# Mutating a minibinder against a DUF4440 domain-containing protein

The target, a DUF4440 domain-containing protein from Bacteroidota: MKKIFFNLILIFFTTLVFSQDNKALESQIVKQWMDYSKAFEYKDYERIASHFVYPAIFNNSTPIIVKDKKMMIKAYKSVRENVQKDYKYSLIDEWKLINVTNDFLILDAQYSRYNGDYKQILSGRGLYFYRKVNGNWLLKEVTTVIQNEL

The starting binder, 68 residues long: EEAEDLTSEDLAEVARVLRRRRLDDDDDDDDDDDIDDILKALQKAKKKGKPKYYDDDGEPDLSGDFPP

The two are predicted to dock like this:
Amino acid sequence: MKKIFFNLILIFFTTLVFSQDNKALESQIVKQWMDYSKAFEYKDYERIASHFVYPAIFNNSTPIIVKDKKMMIKAYKSVRENVQKDYKYSLIDEWKLINVTNDFLILDAQYSRYNGDYKQILSGRGLYFYRKVNGNWLLKEVTTVIQNEL
Amino acid sequence: EEAEDLTSEDLAEVARVLRRRRLDDDDDDDDDDDIDDILKALQKAKKKGKPKYYDDDGEPDLSGDFPP
């Protein structure tokens, strides 16, 4: 009886661990995205640049390559200075994590931007391409799906 | 050159994985719209032409409707 009960507990824990691994990875990636978004909100360009692996790619009208942290700090300083003039903060509203390979994830994120009166001023959807580099998930590429000013 | 090869190969790999998942999933219609949106965004990026490096003069311009 003791042996059978122990084996059932072990099987139950093993199942929980596998389910928790998938949920834990999604939670980790979303938290990393939120930290990146918070760094953008706070104009912490060093912290923004630390989220990326280089060279990093942005898919605009023409794909743009940012070769290193120094250039990323410069790029995001320009982006942040030209963000919606009333911008105060962002939220992630909805997301889906797509497991491409063991070293390659896509976060499909729907986000929103707000002004100082808690009014939504933008909605958007982006693809955030993460690569695992030395055990760390870092942004390699960002692709805008849609972005609507309100 | 090397950045061009990396971005092209990455996008092709993602498109192959997503197309394979769509073919293997006959019963799930709710996820097909999201996969179609992703595939359209990837195909649009593939058609955009040669990548350019962001330079010391701030060109190409990344500001405006650029996502976070």

The binder's two helices lay against target strands carrying nonpolar I98, V100, F104, L127 and F129 and charged K96, R125 and R131. Its long C-terminal loop paired with the backbone of target P63 and I65, then reached target F58, Y36 and Y111.

All structures and binding outcomes were computed with a model, not measured. Below, residues belong to the binder unless marked as the target's.

## K48R/Y54F/D56G

K48 hydrogen-bonded to the backbone of target N60, Y54 rested on target M71, K74 and A75, and the D56 backbone bonded to target K74. The variant was predicted to grip about as firmly as the start, which remained the running best. R48 added a bond to the backbone of target N59, and G56 lost its bond. F54 kept the tyrosine's contacts, suggesting that the hydroxyl was dispensable.

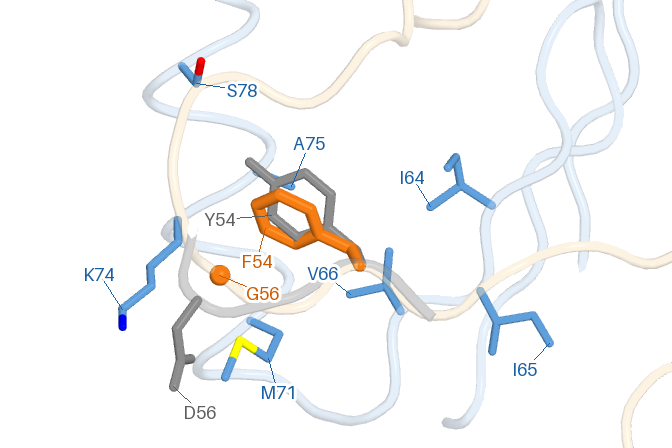
Y54F and D56G near target M71, K74 and A75, with old side chains gray, new ones orange and target residues blue. Only one of the repeated predictions is pictured each time, with dashes for its possible hydrogen bonds; some don't hold up in repeat predictions, and the text doesn't count them.

## F66I

F66, in the tail, lay against target F58 and V79. The model classed F66I as affinity-preserving, and it was not kept. Isoleucine held both contacts, added target Y76 and bonded through its backbone to target R113, so an aromatic ring seemed unnecessary.

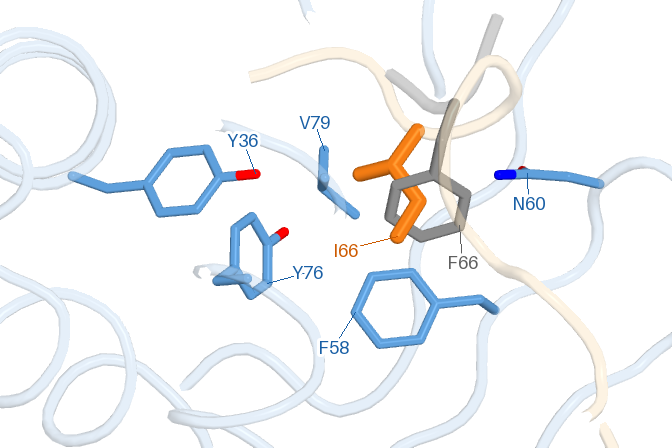
F66I among target F58, Y76 and V79.

## D10E/D34G/D56M

The helix residues D10 and D34 formed salt bridges with target R131 and R125, respectively, and D56 bonded to target K74. Predicted binding stayed put, as did the running best. E10 preserved its bridge and M56 its backbone bond, while G34 traded its bridge for a backbone bond.

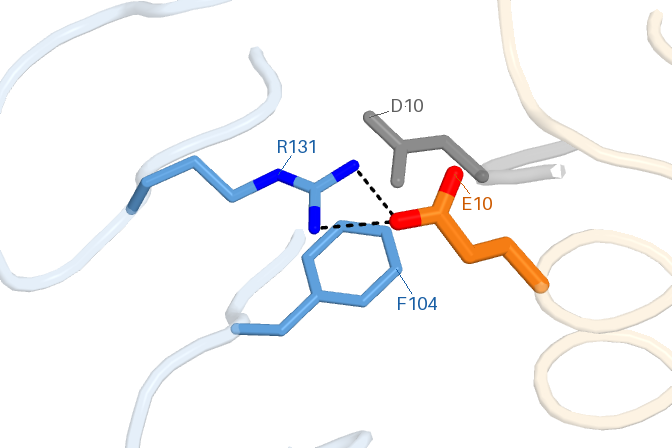
D10E beside target F104 and R131.

## A41G/K52E/D56N

A41, in the second helix, grazed target V145. In the loop, K52 touched target T62 and paired with the target strand, and D56 bonded to target K74. The mutations greatly weakened the predicted association and were dropped. No reliable pose emerged to explain this, though glycine may have loosened the helix, or the charge reversal may have disturbed an already acidic binder.

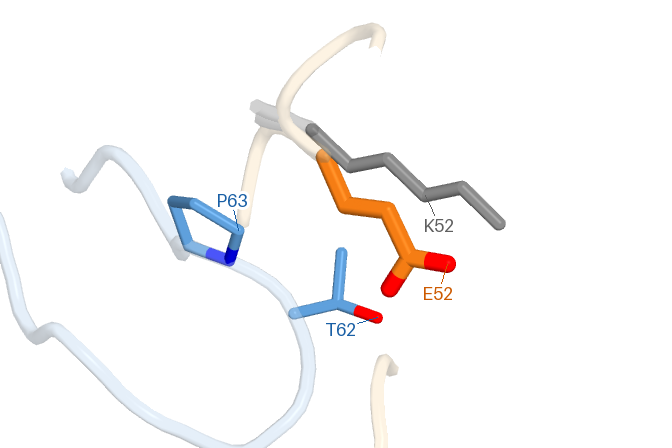
K52E beside target T62 and P63.

## A45L/K48R/K52V

A45, in the second helix, touched target N59, K48 lay on target N60, S61 and P63, and K52 met target T62. The resulting binder was predicted to grip more firmly and became the running best. L45 additionally reached target T143, R48 bonded to target N59 and formed a salt bridge with target E141, and V52 kept the backbone pairing. Extra packing, the charge pair and valine's preference for extended backbones could each have helped, although K48R had brought no gain in its earlier combination.

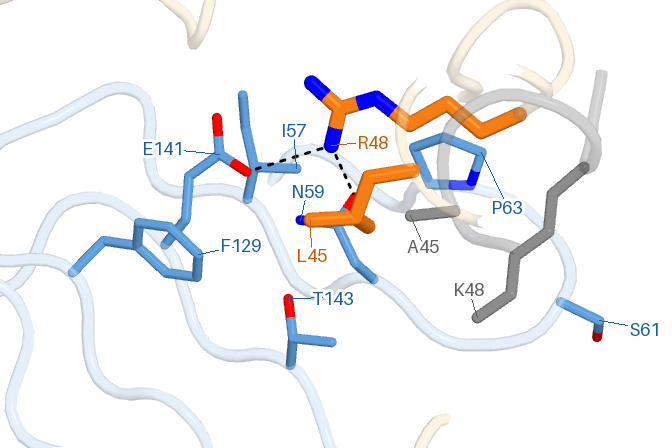
K48R and A45L with target N59, P63, E141 and T143.

## V14L/Y54I/P67N

V14, in the first helix, sat on target V100, F104 and I106, Y54 on target M71, K74 and A75, and P67 on target Y128. The variant was modelled as strongly affinity-lowering and was discarded. With no dependable pose, the loss could not be traced to any one of these three packing sites.

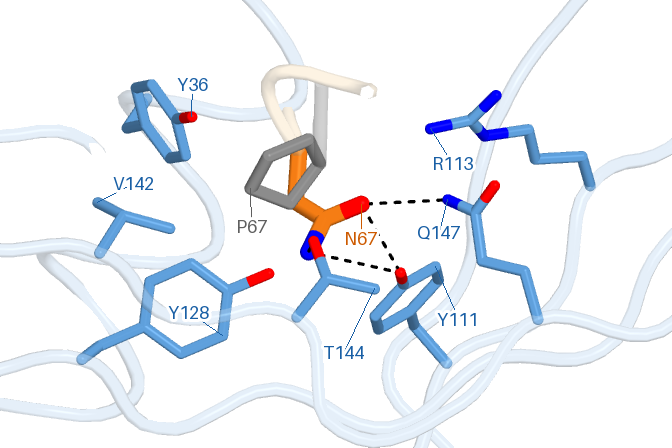
P67N near target Y36, Y111 and Y128.

## Y54Q

Y54 paired its backbone with target I65 while leaning on the target helix bearing M71, K74 and A75. With glutamine, predicted binding went down sharply, so tyrosine stayed. The pose was uncertain, but since glutamine can make the same backbone bonds, losing the ring's packing was the likely cause.

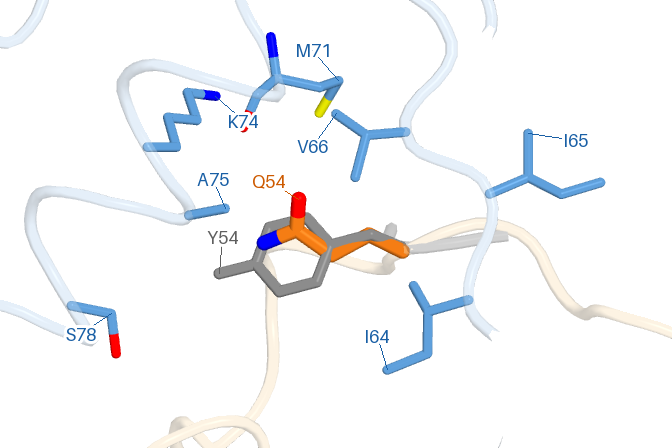
Y54Q with target I65, M71, K74 and A75.

## E2I

E2, near the N-terminus, had no lasting contact with the target. E2I did not appreciably alter the predicted association and was left behind. Isoleucine found no steady partner either, as expected outside the interface.

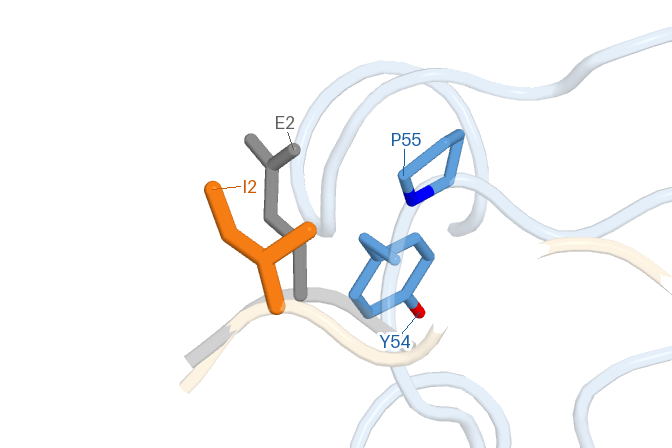
E2I with target Y54 and P55.

## V14A/D34Q/K46L

V14 touched target V100, F104 and I106. In the second helix, D34 bridged to target K96 and R125 but sat near the like charge of target E94, and K46 had no steady partner. This binder was predicted to grip far more firmly and became the running best. Q34 hydrogen-bonded to target E94, A14 retained only target V100, and L46 stayed off the interface. Replacing repulsion with a hydrogen bond was a plausible explanation, but no mutation was tested alone.

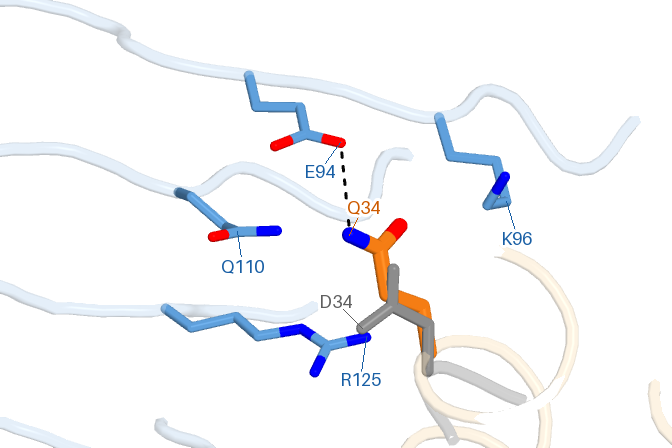
D34Q among target E94, K96 and R125.

## E13A

E13, in the first helix, leaned on target V100. E13A was computed to be affinity-preserving and was not adopted. Alanine hardly reached that valine, suggesting that the contact contributed little.

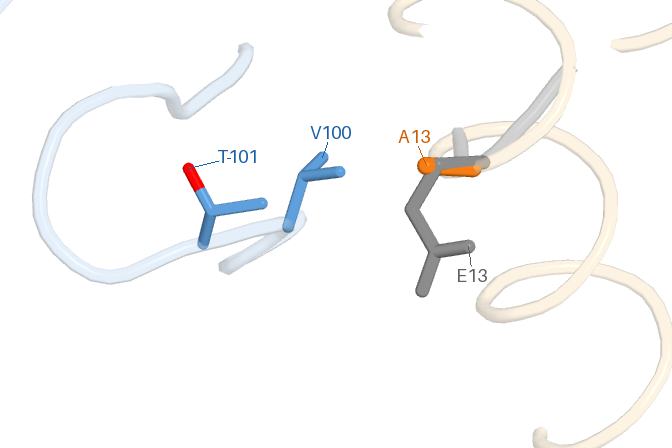
E13A beside target V100 and T101.

## A41I/Y54M/P68W

A41 grazed target L127, Y54 lay on target M71, K74 and A75, and the terminal P68 met target W33, Y36 and Y111. Predicted binding went down, and the running best stood. I41 gained packing against target L127 and V145, M54 exchanged target K74 for target I64 and V66, and W68 moved to target F40, R113 and Y128. The new contacts apparently did not make up for those lost, including some at the binder's N-terminus.

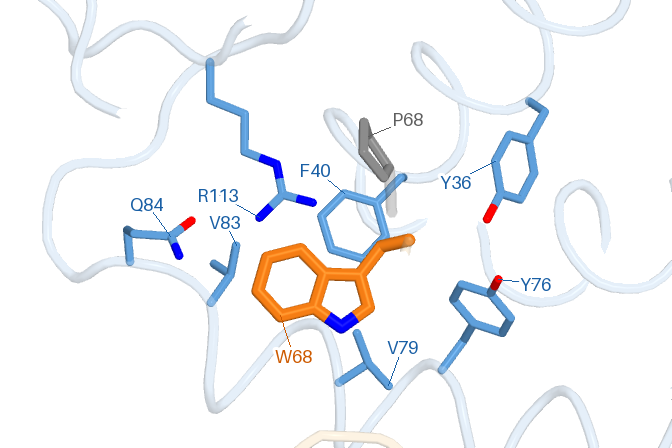
P68W near target Y36, F40 and R113.

## E1R

E1 only brushed target V53, Y54, V133 and N134. Reversing its charge left the modelled association essentially unaltered, and E1 stayed. Arginine was similarly peripheral, which probably made the charge unimportant.

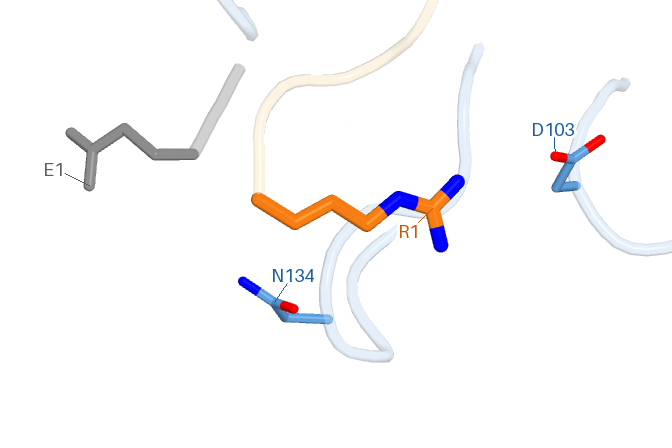
E1R near target D103 and N134, with the old binder laid onto the new pose.

## E13D/L18F/D55Q

In the first helix, E13 touched target V100 and L18 touched target I98, while loop residue D55 skimmed target M71 and K74. The variant was predicted to grip less firmly and was set aside. F18 still met target I98, and D13 and Q55 made only marginal contact. D37 lost its salt bridge with target R125, perhaps because the bulkier F18 nudged the helices.

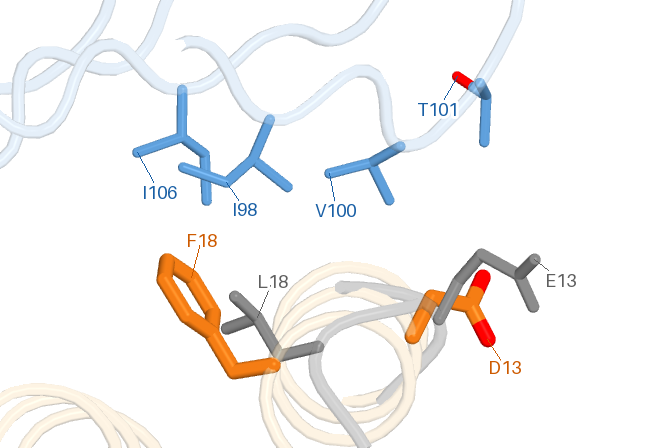
L18F and E13D with target I98 and V100.

## Q34D/R48K/V52K

Q34 bonded to target E94, R48 to target N59 and E141, and V52 touched target T62. Restoring the three starting residues was predicted to be strongly affinity-lowering, so the running best held. All those contacts disappeared, although K52 kept the backbone pairing. This supported the value of Q34, R48 and V52 as a group without separating them.

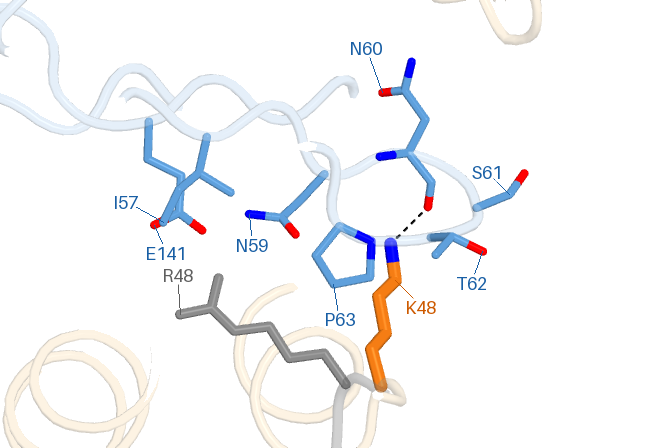
R48K with target N59, N60, P63 and E141.

## D10F/A14M/P51W

D10 bridged to target R131 and touched target F104, A14 met target V100, and loop residue P51 lay on target P63 and I65. Computed binding fell steeply, and the variant was dropped. The pose shifted, leaving F10 and M14 without steady contacts and W51 on target I57 and I65. The added bulk may not have fitted the original arrangement.

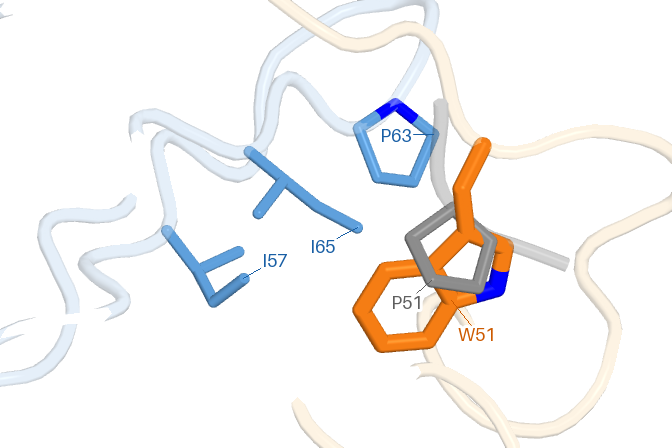
P51W against target I57, P63 and I65.

## D5M

D5, in the N-terminal loop, made a salt bridge with target K140 and a backbone bond to target R131. D5M strengthened the predicted association and became the running best. Methionine settled against target I57, while neighbouring E4 and L6 engaged target K140. Nonpolar packing seemed worth more here than a charge pair that probably competed with water.

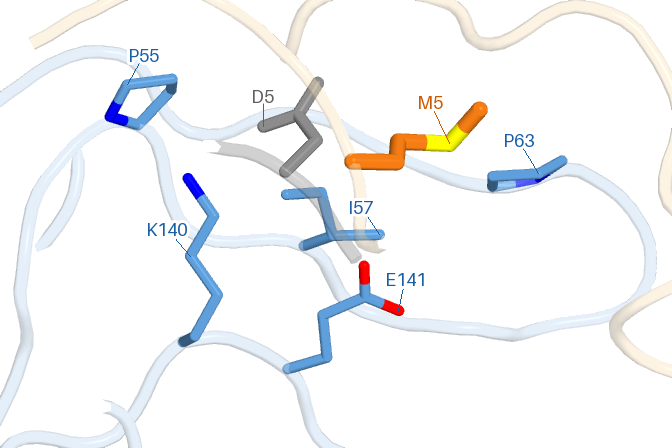
D5M near target I57 and K140.

## E4A/I38A/G49P

The E4 backbone bonded to target K140, I38 in the second helix rested on target I98, D108 and L127, and loop residue G49 grazed target P63. The variant was expected to grip about as firmly and was not carried forward. A4 kept the backbone bond, A38 lost most of its packing, and P49 lay against target P63. Gain and loss may have cancelled, or both may have been small.

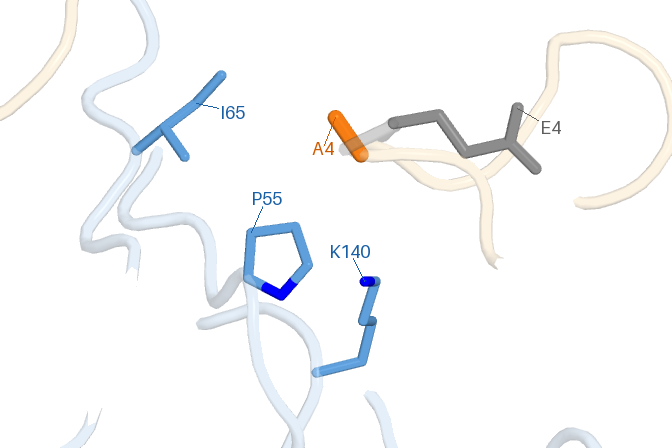
E4A with target P55, I65 and K140.

## D37N/L42Y/P68E

In the second helix, D37 bridged to target R125 and L42 touched target F129, while P68 nestled against target W33, F40 and Y111. The variant was modelled as strongly affinity-lowering and was discarded. N37 lost the bridge, Y42 added target I106, and L45 lost target F129. E68 gained polar bonds, including a salt bridge with target R113, but left target F40 and Y111. Those bonds may not have repaid the lost contacts or the cost of placing a charge among aromatic rings.

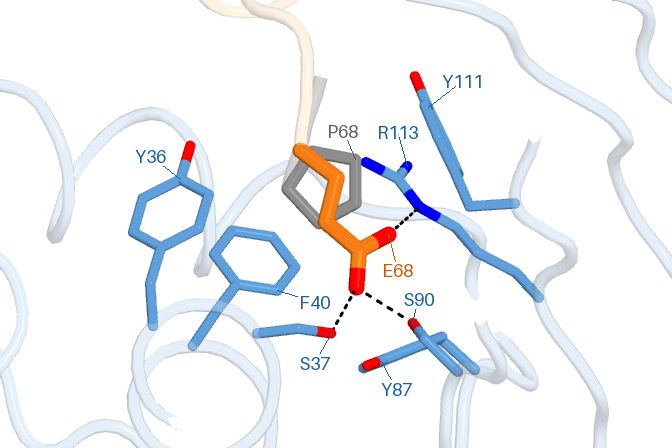
P68E among target S37, F40, S90, Y111 and R113.

## The final design and what the target wants

The best design was the D5M variant, which carried D5M/V14A/D34Q/A45L/K46L/K48R/K52V in all and was predicted to bind far better than the start.

Its sequence: EEAEMLTSEDLAEAARVLRRRRLDDDDDDDDDDQIDDILKALQKLLKRGKPVYYDDDGEPDLSGDFPP

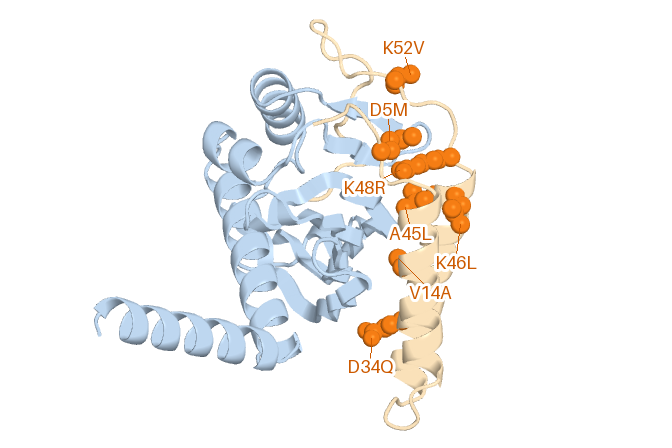
The final complex, with the target pale blue, the binder pale orange and side chains that differ from the start as orange spheres.

The predictions favored backbone pairing of positions 52 and 54 with the target strand at P63 and I65, together with an aromatic ring at 54 against target M71, K74 and A75. They also favored nonpolar methionine at 5, against target I57. The side-chain preferences at 5 and 54 had the clearest evidence, from single mutations.

Combined mutations pointed to a neutral hydrogen-bonding residue at 34 near target E94 and K96, leucine at 45, arginine at 48 facing target E141, and valine at 52. The best design also kept a small residue at 14, acids at 10 and 37 for target R131 and R125, leucines at 18 and 42, and prolines at 51, 67 and 68. Position 66 accepted either nonpolar residue tried, and single changes at 1, 2 and 13 mattered little.

The predictions disfavored glutamine at 54. Less certainly, because these changes came in groups, they argued against extra bulk on the first helix's contact face, an acid at 52, and replacing the terminal prolines that lay among the target's aromatic residues.